# Substitutions in a minibinder against a Corynebacterium thioesterase family protein

The target is a thioesterase family protein from Corynebacterium, or possibly one domain of it: MHSHPKIGDTVEHVYTVRNDKMVPDLFPESEEYRAMPRVFATGFMVGLLEWAAINALKPHLESSEDSLGTVVDIKHSAPTPAGATLTVTAQCVTSAPPYFEWRVTAVDGDGDVAADGLHGRNVIEVERFLRRVDAKAERLVGNS

The site is a stretch of strands with an adjoining helix rich in basic residues. The starting binder has 74 residues: SPPTPEEQREMETMVRSAKQSAAFASGLDPEAAKPAERLAKRMERLVKNGAATFEQMLRLINRFYRMVGDVLNN

In silico complex, binder last:
């Protein structure tokens, strides 16, 4: 990293929920999920909250670096329909390179808090990290 | 000095986040992650027993994430 986020640094990410991000869309192969109500899925909400933190880190990374989500500690507390707009705020609360953590909050157009919590990410050297992943894949999958 | 109520909440958050990050590292390389897991447990005990200062916890959390970074990046 050539720089890093500081505690208190805040980024905002605005997202209009697409119709293909509903609970039934999370695992298209699952009959159980396909039968569920069509509201913005918690799994995609987690991804949306991560996206704000990814944006907060991106300016600080070298081209060989990326980040991985390692802490997800959120509450999903209000439903969001397709077509609704969420404003995500990520405020840095931990700055300990290579680890960072944000308070992440998604608010809808009515001012309702749809999600709130903590998200942590580790910065990694992509090539070295993928080498370790490949070694694990050989142990779990590659004996076939 | 004893931690303020805000410092106590922050230390509890540090412990929770450290435990999750140690578990992630352990899922990738269990042997390499053992020192990080031990340090996360030590931080938890210090906070639970009221034995940690905020300054001590800041030093421990920084050492902890260097260990995790080493596991993730070799």
């Amino acid at each position: 990293m050539h720089s890093h986020p500081k505690i208190g640094d805040t980024v905002e990410h605005v997202y209009t929920v697409r119709n293909d991000k509903m609970v039934p869309d999370l695992f298209p192969e699952s009959e159980e999920y396909r039968a569920m109500p069509r509201v913005f899925a918690t799994g995609f909400m987690v991804g949306l909250l991560e996206w704000a933190a990814i944006n907060a880190l991106k300016p600080h990374l070298e081209s060989s670096e990326d980040s991985l989500g390692t802490v997800v500690d959120i509450k999903h507390s209000a439903p969001t329909p397709a077509g609704a707009t969420l404003t995500v705020t990520a405020q840095c609360v931990t700055s300990a390179p290579p680890y960072f953590e944000w308070r992440v909050t998604a608010v809808d157009g009515d001012g309702d808090v749809a999600a709130d919590g903590l998200h942590g990410r580790n910065v990694i050297e992509v090539e070295r990290f993928l080498r370790r992943v490949d070694a694990k894949a050989e142990r779990l999958v590659g004996n076939s | 000095s004893p931690p303020t109520p805000e410092e106590q909440r922050e230390m509890e958050t540090m412990v929770r986040s450290a435990k999750q990050s140690a578990a992630f590292a352990s899922g990738l390389d269990p042997e390499a992650a053992k020192p990080a897991e031990r340090l996360a447990k030590r931080m938890e005990r210090l906070v639970k027993n009221g034995a940690a200062t905020f300054e001590q916890m800041l030093r421990l959390i920084n050492r902890f994430y260097r260990m995790v970074g080493d596991v993730l990046n070799n």

Binder helices 1 and 3 lie against the target's strands around Thr70, Tyr99 and Ile124, and reach its helix at Phe129 and Arg132. All structures and binding effects here are computed, not measured. Each step alters the baseline, the best design so far, and only favorable steps are carried forward. Substitutions are always in the binder.

1. Glutamate in place of Gln20, with asparagine in place of Gly27, is computed to be unfavorable. In helix 1, Gln20 rests on target Val71 and the Gly27 backbone hydrogen-bonds to target Lys136. The variant cannot be placed reliably, and either substitution could be responsible.

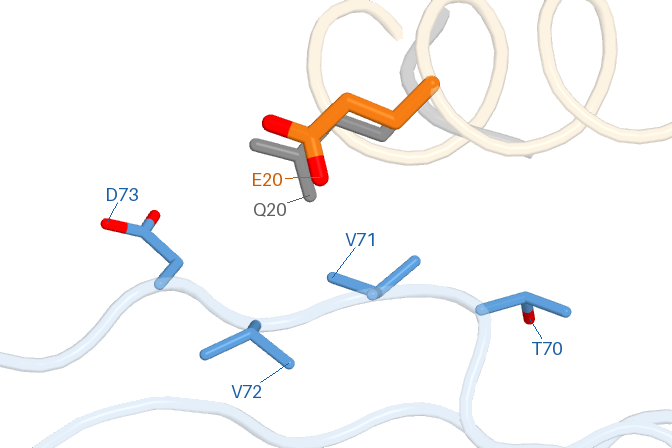
Glutamate in place of Gln20 near target Val71 and Asp73, with the old side chain gray, the new one orange and the target's residues blue. The close-ups each come from a single predicted structure, whose polar contacts are dashed; the discussion ignores those that don't recur across predictions.

2. Alanine in place of Ser21 is computed to be neutral. This helix 1 serine only grazes the site. Alanine makes a backbone hydrogen bond with target Thr70, and binder Gln20 gains one to the target's Val72 backbone, without evident benefit.

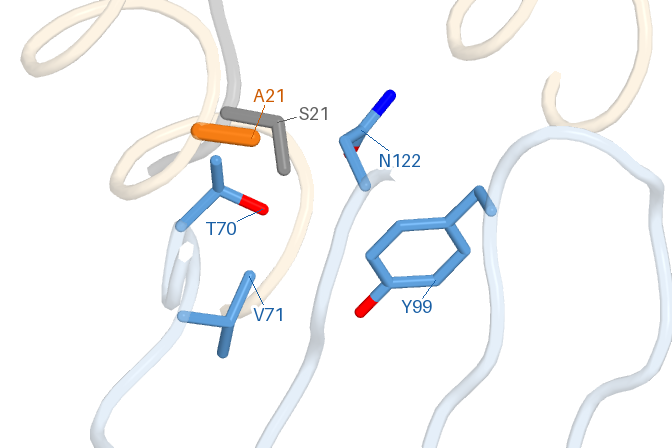
Alanine in place of Ser21, with target Thr70, Val71, Tyr99 and Asn122.

3. Lysine in place of Leu28 is computed to be unfavorable. The leucine, at the end of helix 1, lies against target Phe129, whereas the variant has no dependable pose. A charged side chain probably suits that aromatic surface poorly.

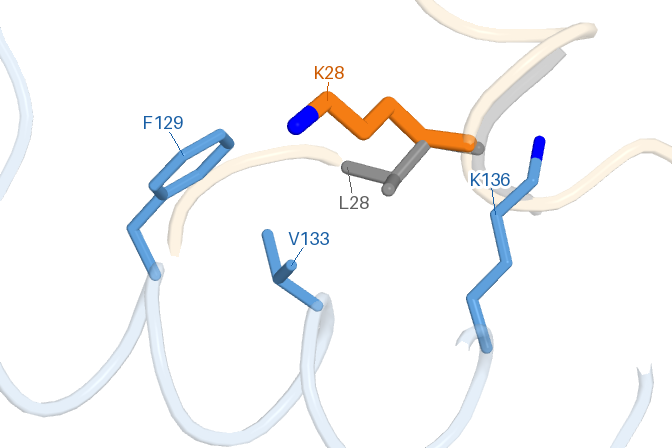
Lysine in place of Leu28, laid onto the earlier pose beside target Phe129, Val133 and Lys136.

4. In helix 3, glutamate in place of Leu72 is computed to be unfavorable. Leucine packs against target Asn122 and Ile124, and with glutamate the binder's position becomes uncertain. The likely cost is burying a carboxylate where a hydrocarbon side chain fitted.

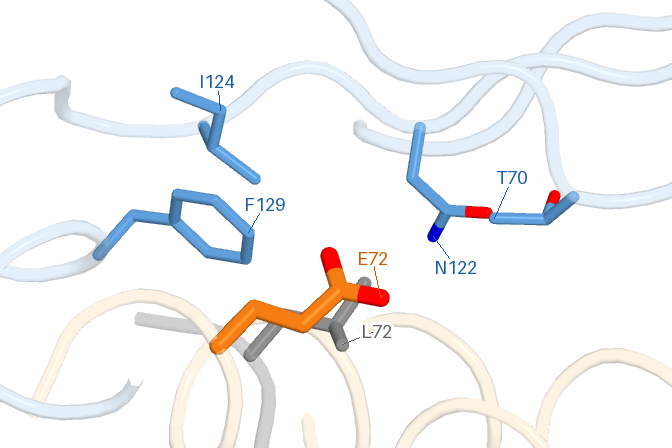
Glutamate in place of Leu72, near target Asn122, Ile124 and Phe129.

5. Serine in place of Thr13 is computed to be favorable and enters the baseline. Without the methyl group, this helix 1 residue only brushes target Leu118, against which threonine packed. Further along, binder Phe24 gains target Leu68 and binder Leu28 gains target Arg132 and Val133, although binder Asn73 loses its hydrogen bond to the target's Val123 backbone. The smaller residue may let the helix settle more closely at its far end.

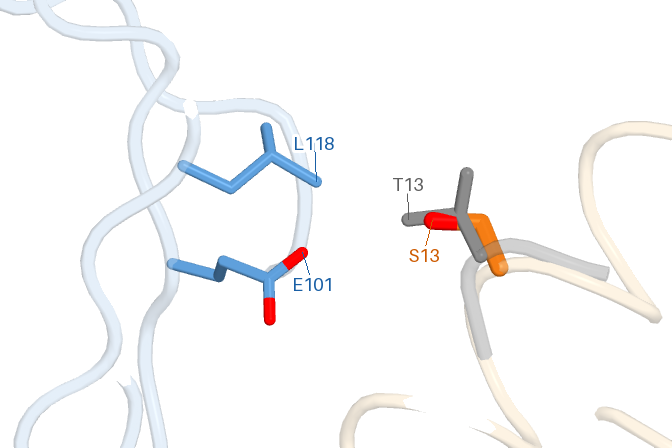
Serine in place of Thr13, beside target Glu101 and Leu118.

6. Together, isoleucine in place of Phe24, valine in place of Ala32 and valine in place of Leu72 are computed to be strongly unfavorable. Phe24 covers target Leu68 and Thr70, Leu72 reaches target Asn122, Ile124 and Phe129, and Ala32 in helix 2 is peripheral. No convincing complex emerges, perhaps because smaller, beta-branched side chains underfill the two packing sites.

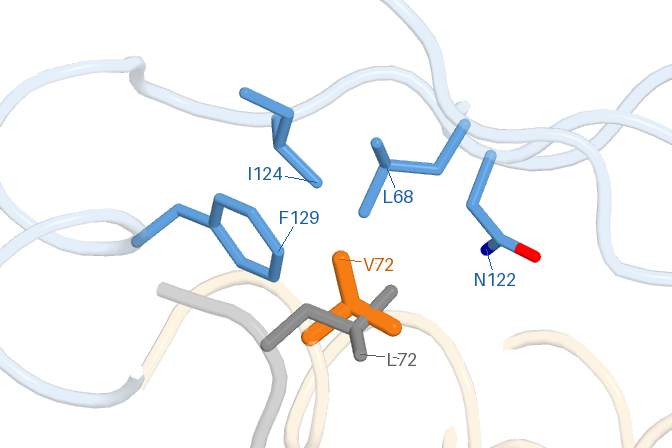
Valine in place of Leu72, among target Leu68, Asn122, Ile124 and Phe129.

7. Histidine in place of Tyr65 is computed to make little difference. Either ring packs from helix 3 against target Tyr99. Binder Arg16 gains a salt bridge to target Asp73 and binder Gln20 a hydrogen bond to target Val72, while binder Asn74 loses its backbone bond to target Arg132.

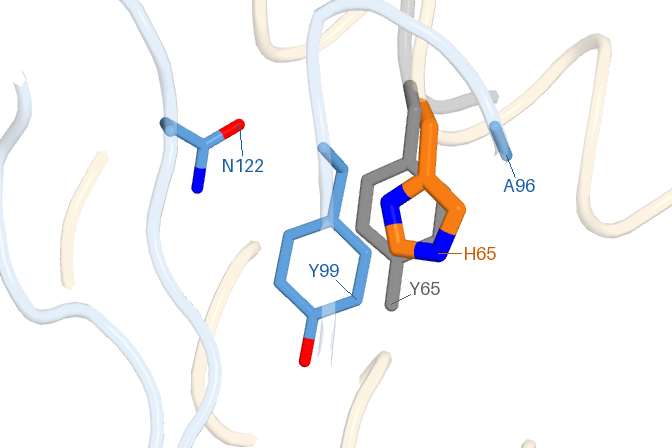
Histidine in place of Tyr65, with target Ala96, Tyr99 and Asn122.

8. Combining methionine in place of Gln20, phenylalanine in place of Tyr65 and tyrosine in place of Arg66 is computed to be unfavorable. Methionine extends its packing from target Val71 to Val72, phenylalanine keeps target Tyr99, and position 66 stays marginal. The binder gains the Arg16 salt bridge, but its Leu28 and Asp29 stop packing against target Arg132, which may matter more.

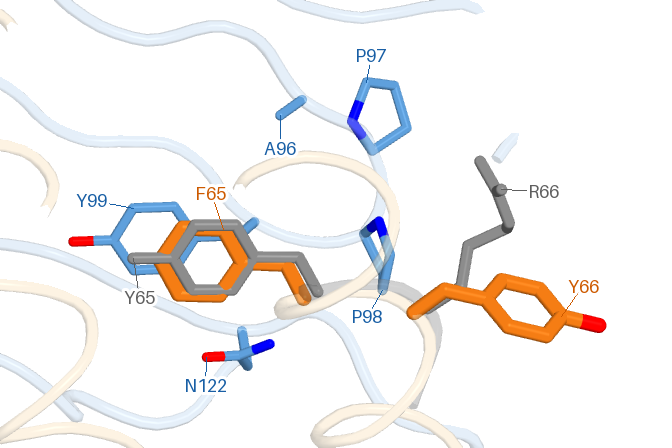
Phenylalanine in place of Tyr65 and tyrosine in place of Arg66, near target Pro97, Pro98 and Tyr99.

9. Histidine in place of Tyr65, alanine in place of Val68 and glutamate in place of Leu72 are computed to be strongly unfavorable. With these helix 3 substitutions, no pose is trustworthy. The glutamate, already harmful alone, is the main suspect; trimming binder Val68, which skims target Asn122, may add to the damage.

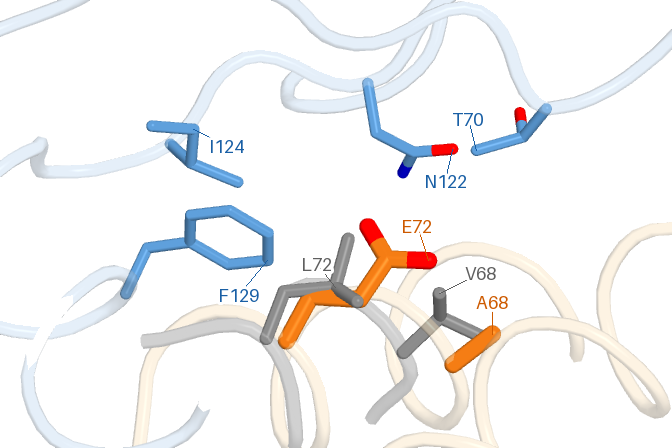
Glutamate in place of Leu72 and alanine in place of Val68, near target Asn122, Ile124 and Phe129.

10. With threonine in place of Ser17, alanine in place of Ser21 and glutamine in place of Asn74, the step is computed to be strongly unfavorable. In the baseline, Ser17 in helix 1 hydrogen-bonds to target Glu101, and the Asn74 backbone to target Arg132. The variant's placement is unresolved, so its contacts offer no explanation.

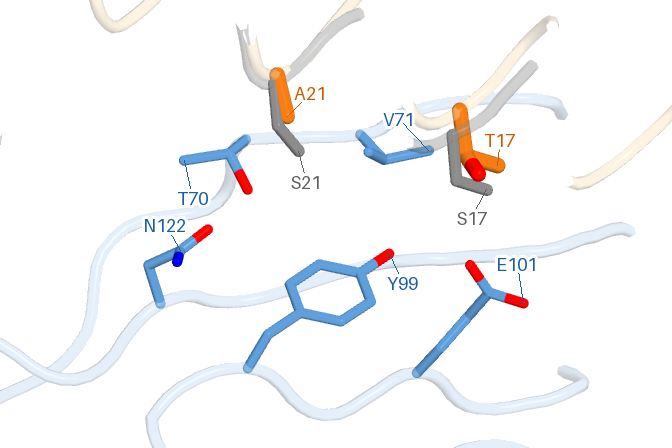
Threonine in place of Ser17 and alanine in place of Ser21, with target Val71, Tyr99 and Glu101.

11. Arginine in place of Gln20 is computed to be strongly unfavorable. Glutamine's packing against target Val71 gives way to an ill-defined complex. Although target Asp73 is nearby, a long, charged side chain seems hard to accommodate against this strand.

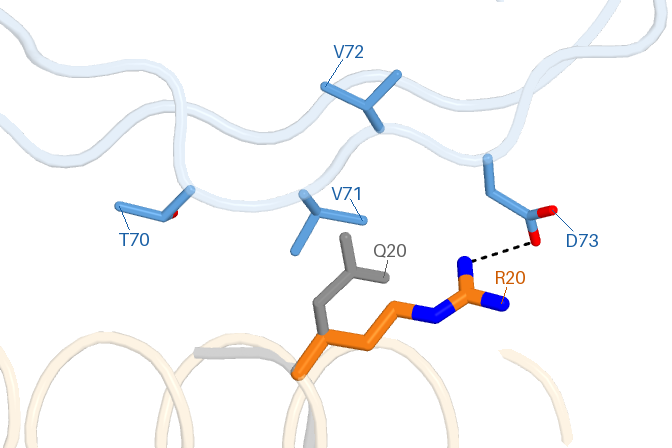
Arginine in place of Gln20, beside target Thr70 through Asp73.

12. Pairing phenylalanine in place of Ser13 with methionine in place of Phe24 is computed to be strongly unfavorable. The binder no longer docks convincingly. A ring at 13 may crowd target Glu101 and Leu118, which serine hardly touches, while methionine may cover target Leu68 and Thr70 less well.

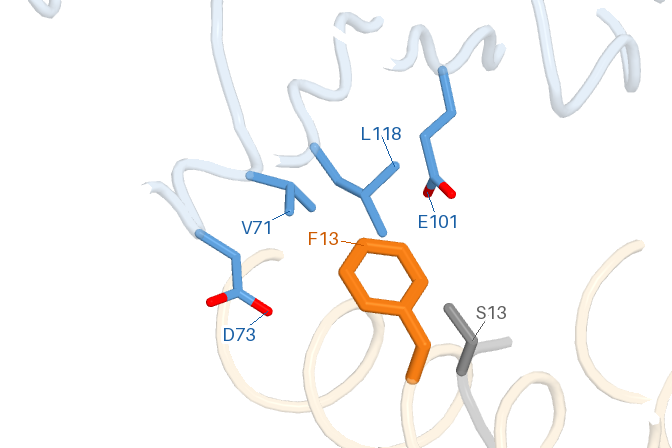
Phenylalanine in place of Ser13, near target Glu101 and Leu118.

13. Phenylalanine in place of Leu28 is computed to be unfavorable. The ring still meets target Phe129 and Arg132, but leucine's packing against target Val133 and backbone hydrogen bond to target Arg139 are gone. Shape appears to matter here as well as hydrophobicity.

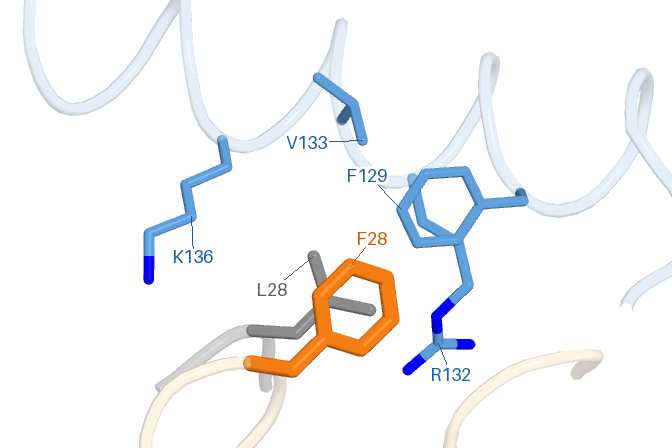
Phenylalanine in place of Leu28, with target Phe129, Arg132 and Val133.

14. Leucine in place of Phe24, isoleucine in place of Gly27 and glutamate in place of Leu72 are computed to be strongly unfavorable. No reliable arrangement is found. Beyond the glutamate's earlier penalty, losing the ring over target Leu68 and adding bulk beside target Lys136 could both contribute.

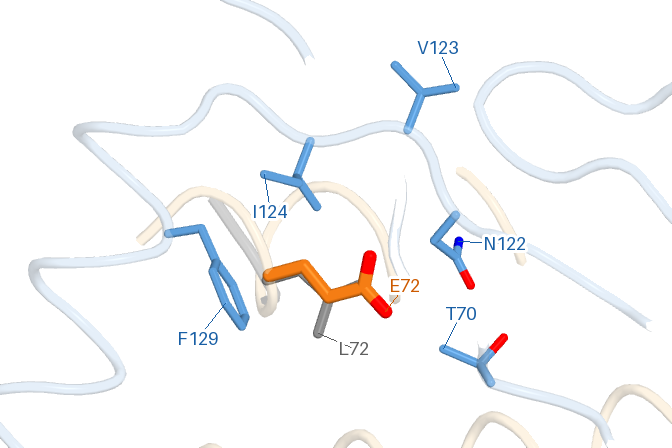
Glutamate in place of Leu72, laid onto the earlier pose near target Asn122, Ile124 and Phe129.

15. At the C-terminus, glutamine in place of Asn74 is computed to be neutral. It exchanges a backbone hydrogen bond to target Arg132 for a side-chain bond and packing there. Since alanine at 21 is also tolerated alone, suspicion for step 10 falls on threonine at 17, though a combined effect remains possible.

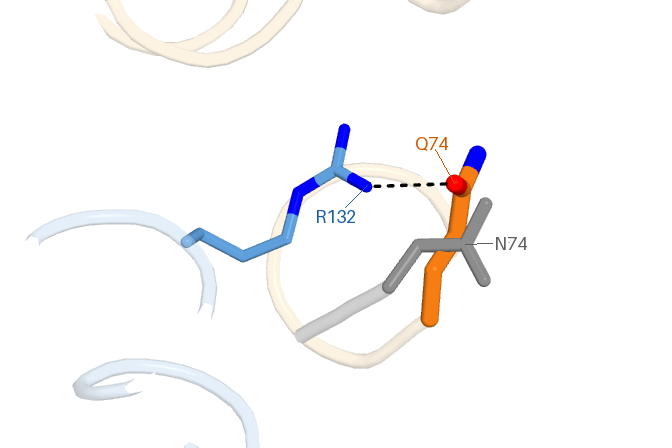
Glutamine in place of Asn74, beside target Arg132.

16. Tyrosine in place of Phe24, with aspartate in place of Gly27, is computed to be strongly unfavorable. The pose becomes uncertain. The added hydroxyl may fit poorly against target Leu68 and Thr70, or a side chain at 27 may obstruct the backbone's approach to target Lys136 despite the complementary charge.

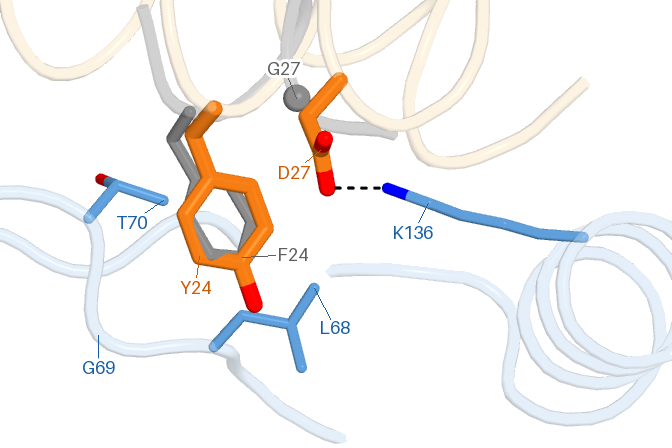
Tyrosine in place of Phe24 and aspartate in place of Gly27, near target Leu68, Thr70 and Lys136.

17. Serine in place of Ala23, proline in place of Asn62 and histidine in place of Tyr65 are computed to be favorable, and all join the baseline. Position 23 still makes no steady contact and 62 still grazes target Ala96, but histidine packs against that alanine as well as target Tyr99. Binder Gln20 and Asn73 gain hydrogen bonds to the target backbone at Val72 and Val123, while binder Asn74 loses its bond to target Arg132. Histidine alone is neutral, so the gain seems to need at least one companion.

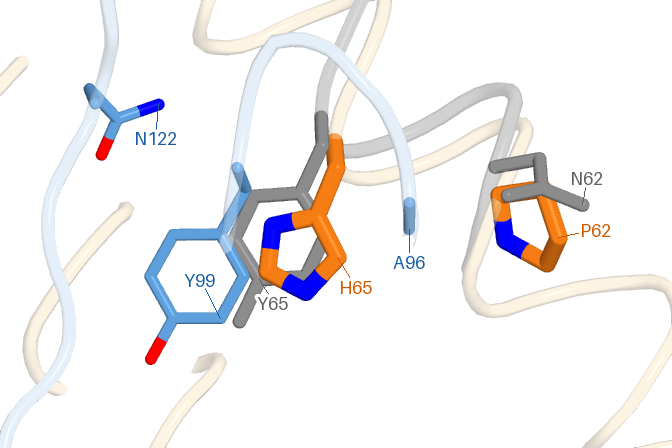
Histidine in place of Tyr65 and proline in place of Asn62, with target Ala96, Tyr99 and Asn122.

18. Isoleucine in place of Gln20 is computed to be about neutral. It keeps the packing against target Val71 but lacks glutamine's hydrogen bond to target Val72, and binder Ser17 stops packing against target Val71. That hydrogen bond therefore looks dispensable.

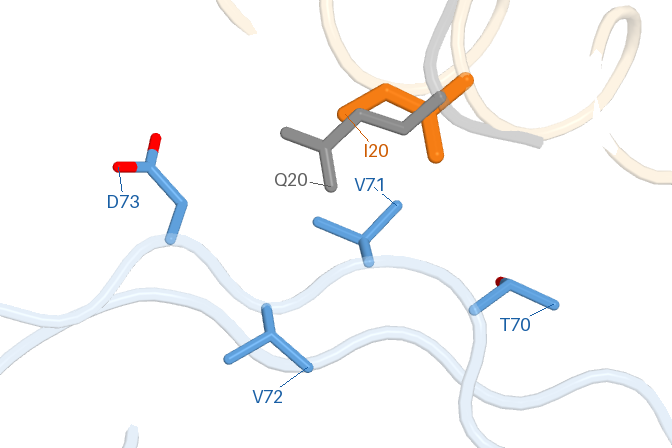
Isoleucine in place of Gln20, beside target Val71 and Val72.

19. Glutamine in place of Met14, with threonine in place of Ser21, is computed to be favorable, and both are kept. Methionine has no steady contact, whereas glutamine reaches from helix 1 to hydrogen-bond with target Thr94. Threonine, like serine, touches the site only lightly. Binder Ser17 loses its packing against target Val71, and binder Gln20 its bond to target Val72. The new hydrogen bond is a plausible cause, though neither substitution is tested alone.

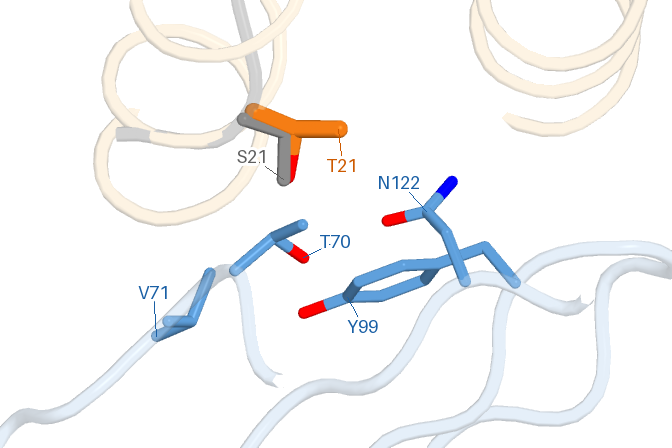
Threonine in place of Ser21, with target Thr70, Val71, Tyr99 and Asn122.

The best design carries Ser13, Gln14, Thr21, Ser23, Pro62 and His65. It is computed to be far more favorable than the start, with a confidently modelled interface: SPPTPEEQREMESQVRSAKQTASFASGLDPEAAKPAERLAKRMERLVKNGAATFEQMLRLIPRFHRMVGDVLNN

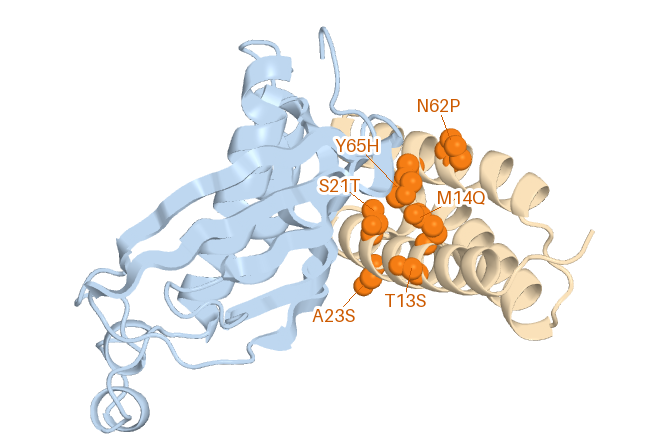
The final complex, with the target pale blue, the binder pale orange and side chains that differ from the start as orange spheres.

The predictions favor a binder with closely fitted hydrophobic side chains: Phe24 on target Leu68 and Thr70, Leu28 on target Phe129, Arg132 and Val133, and Leu72 on target Asn122 and Ile124. Around these, they favor a small residue at 13, an uncharged one at 20 and a ring at 65 against target Tyr99. Polar links complete the modelled interface, from binder Gln14, Ser17 and Asp29 to target Thr94, Glu101 and Arg132 respectively, and from binder Asn73 to the target's Glu125 backbone.

They argue against arginine at binder position 20, lysine or phenylalanine at 28, and glutamate at 72. Ser17, Phe24 and Gly27 also look worth preserving, although every variant that changes them carries other substitutions too.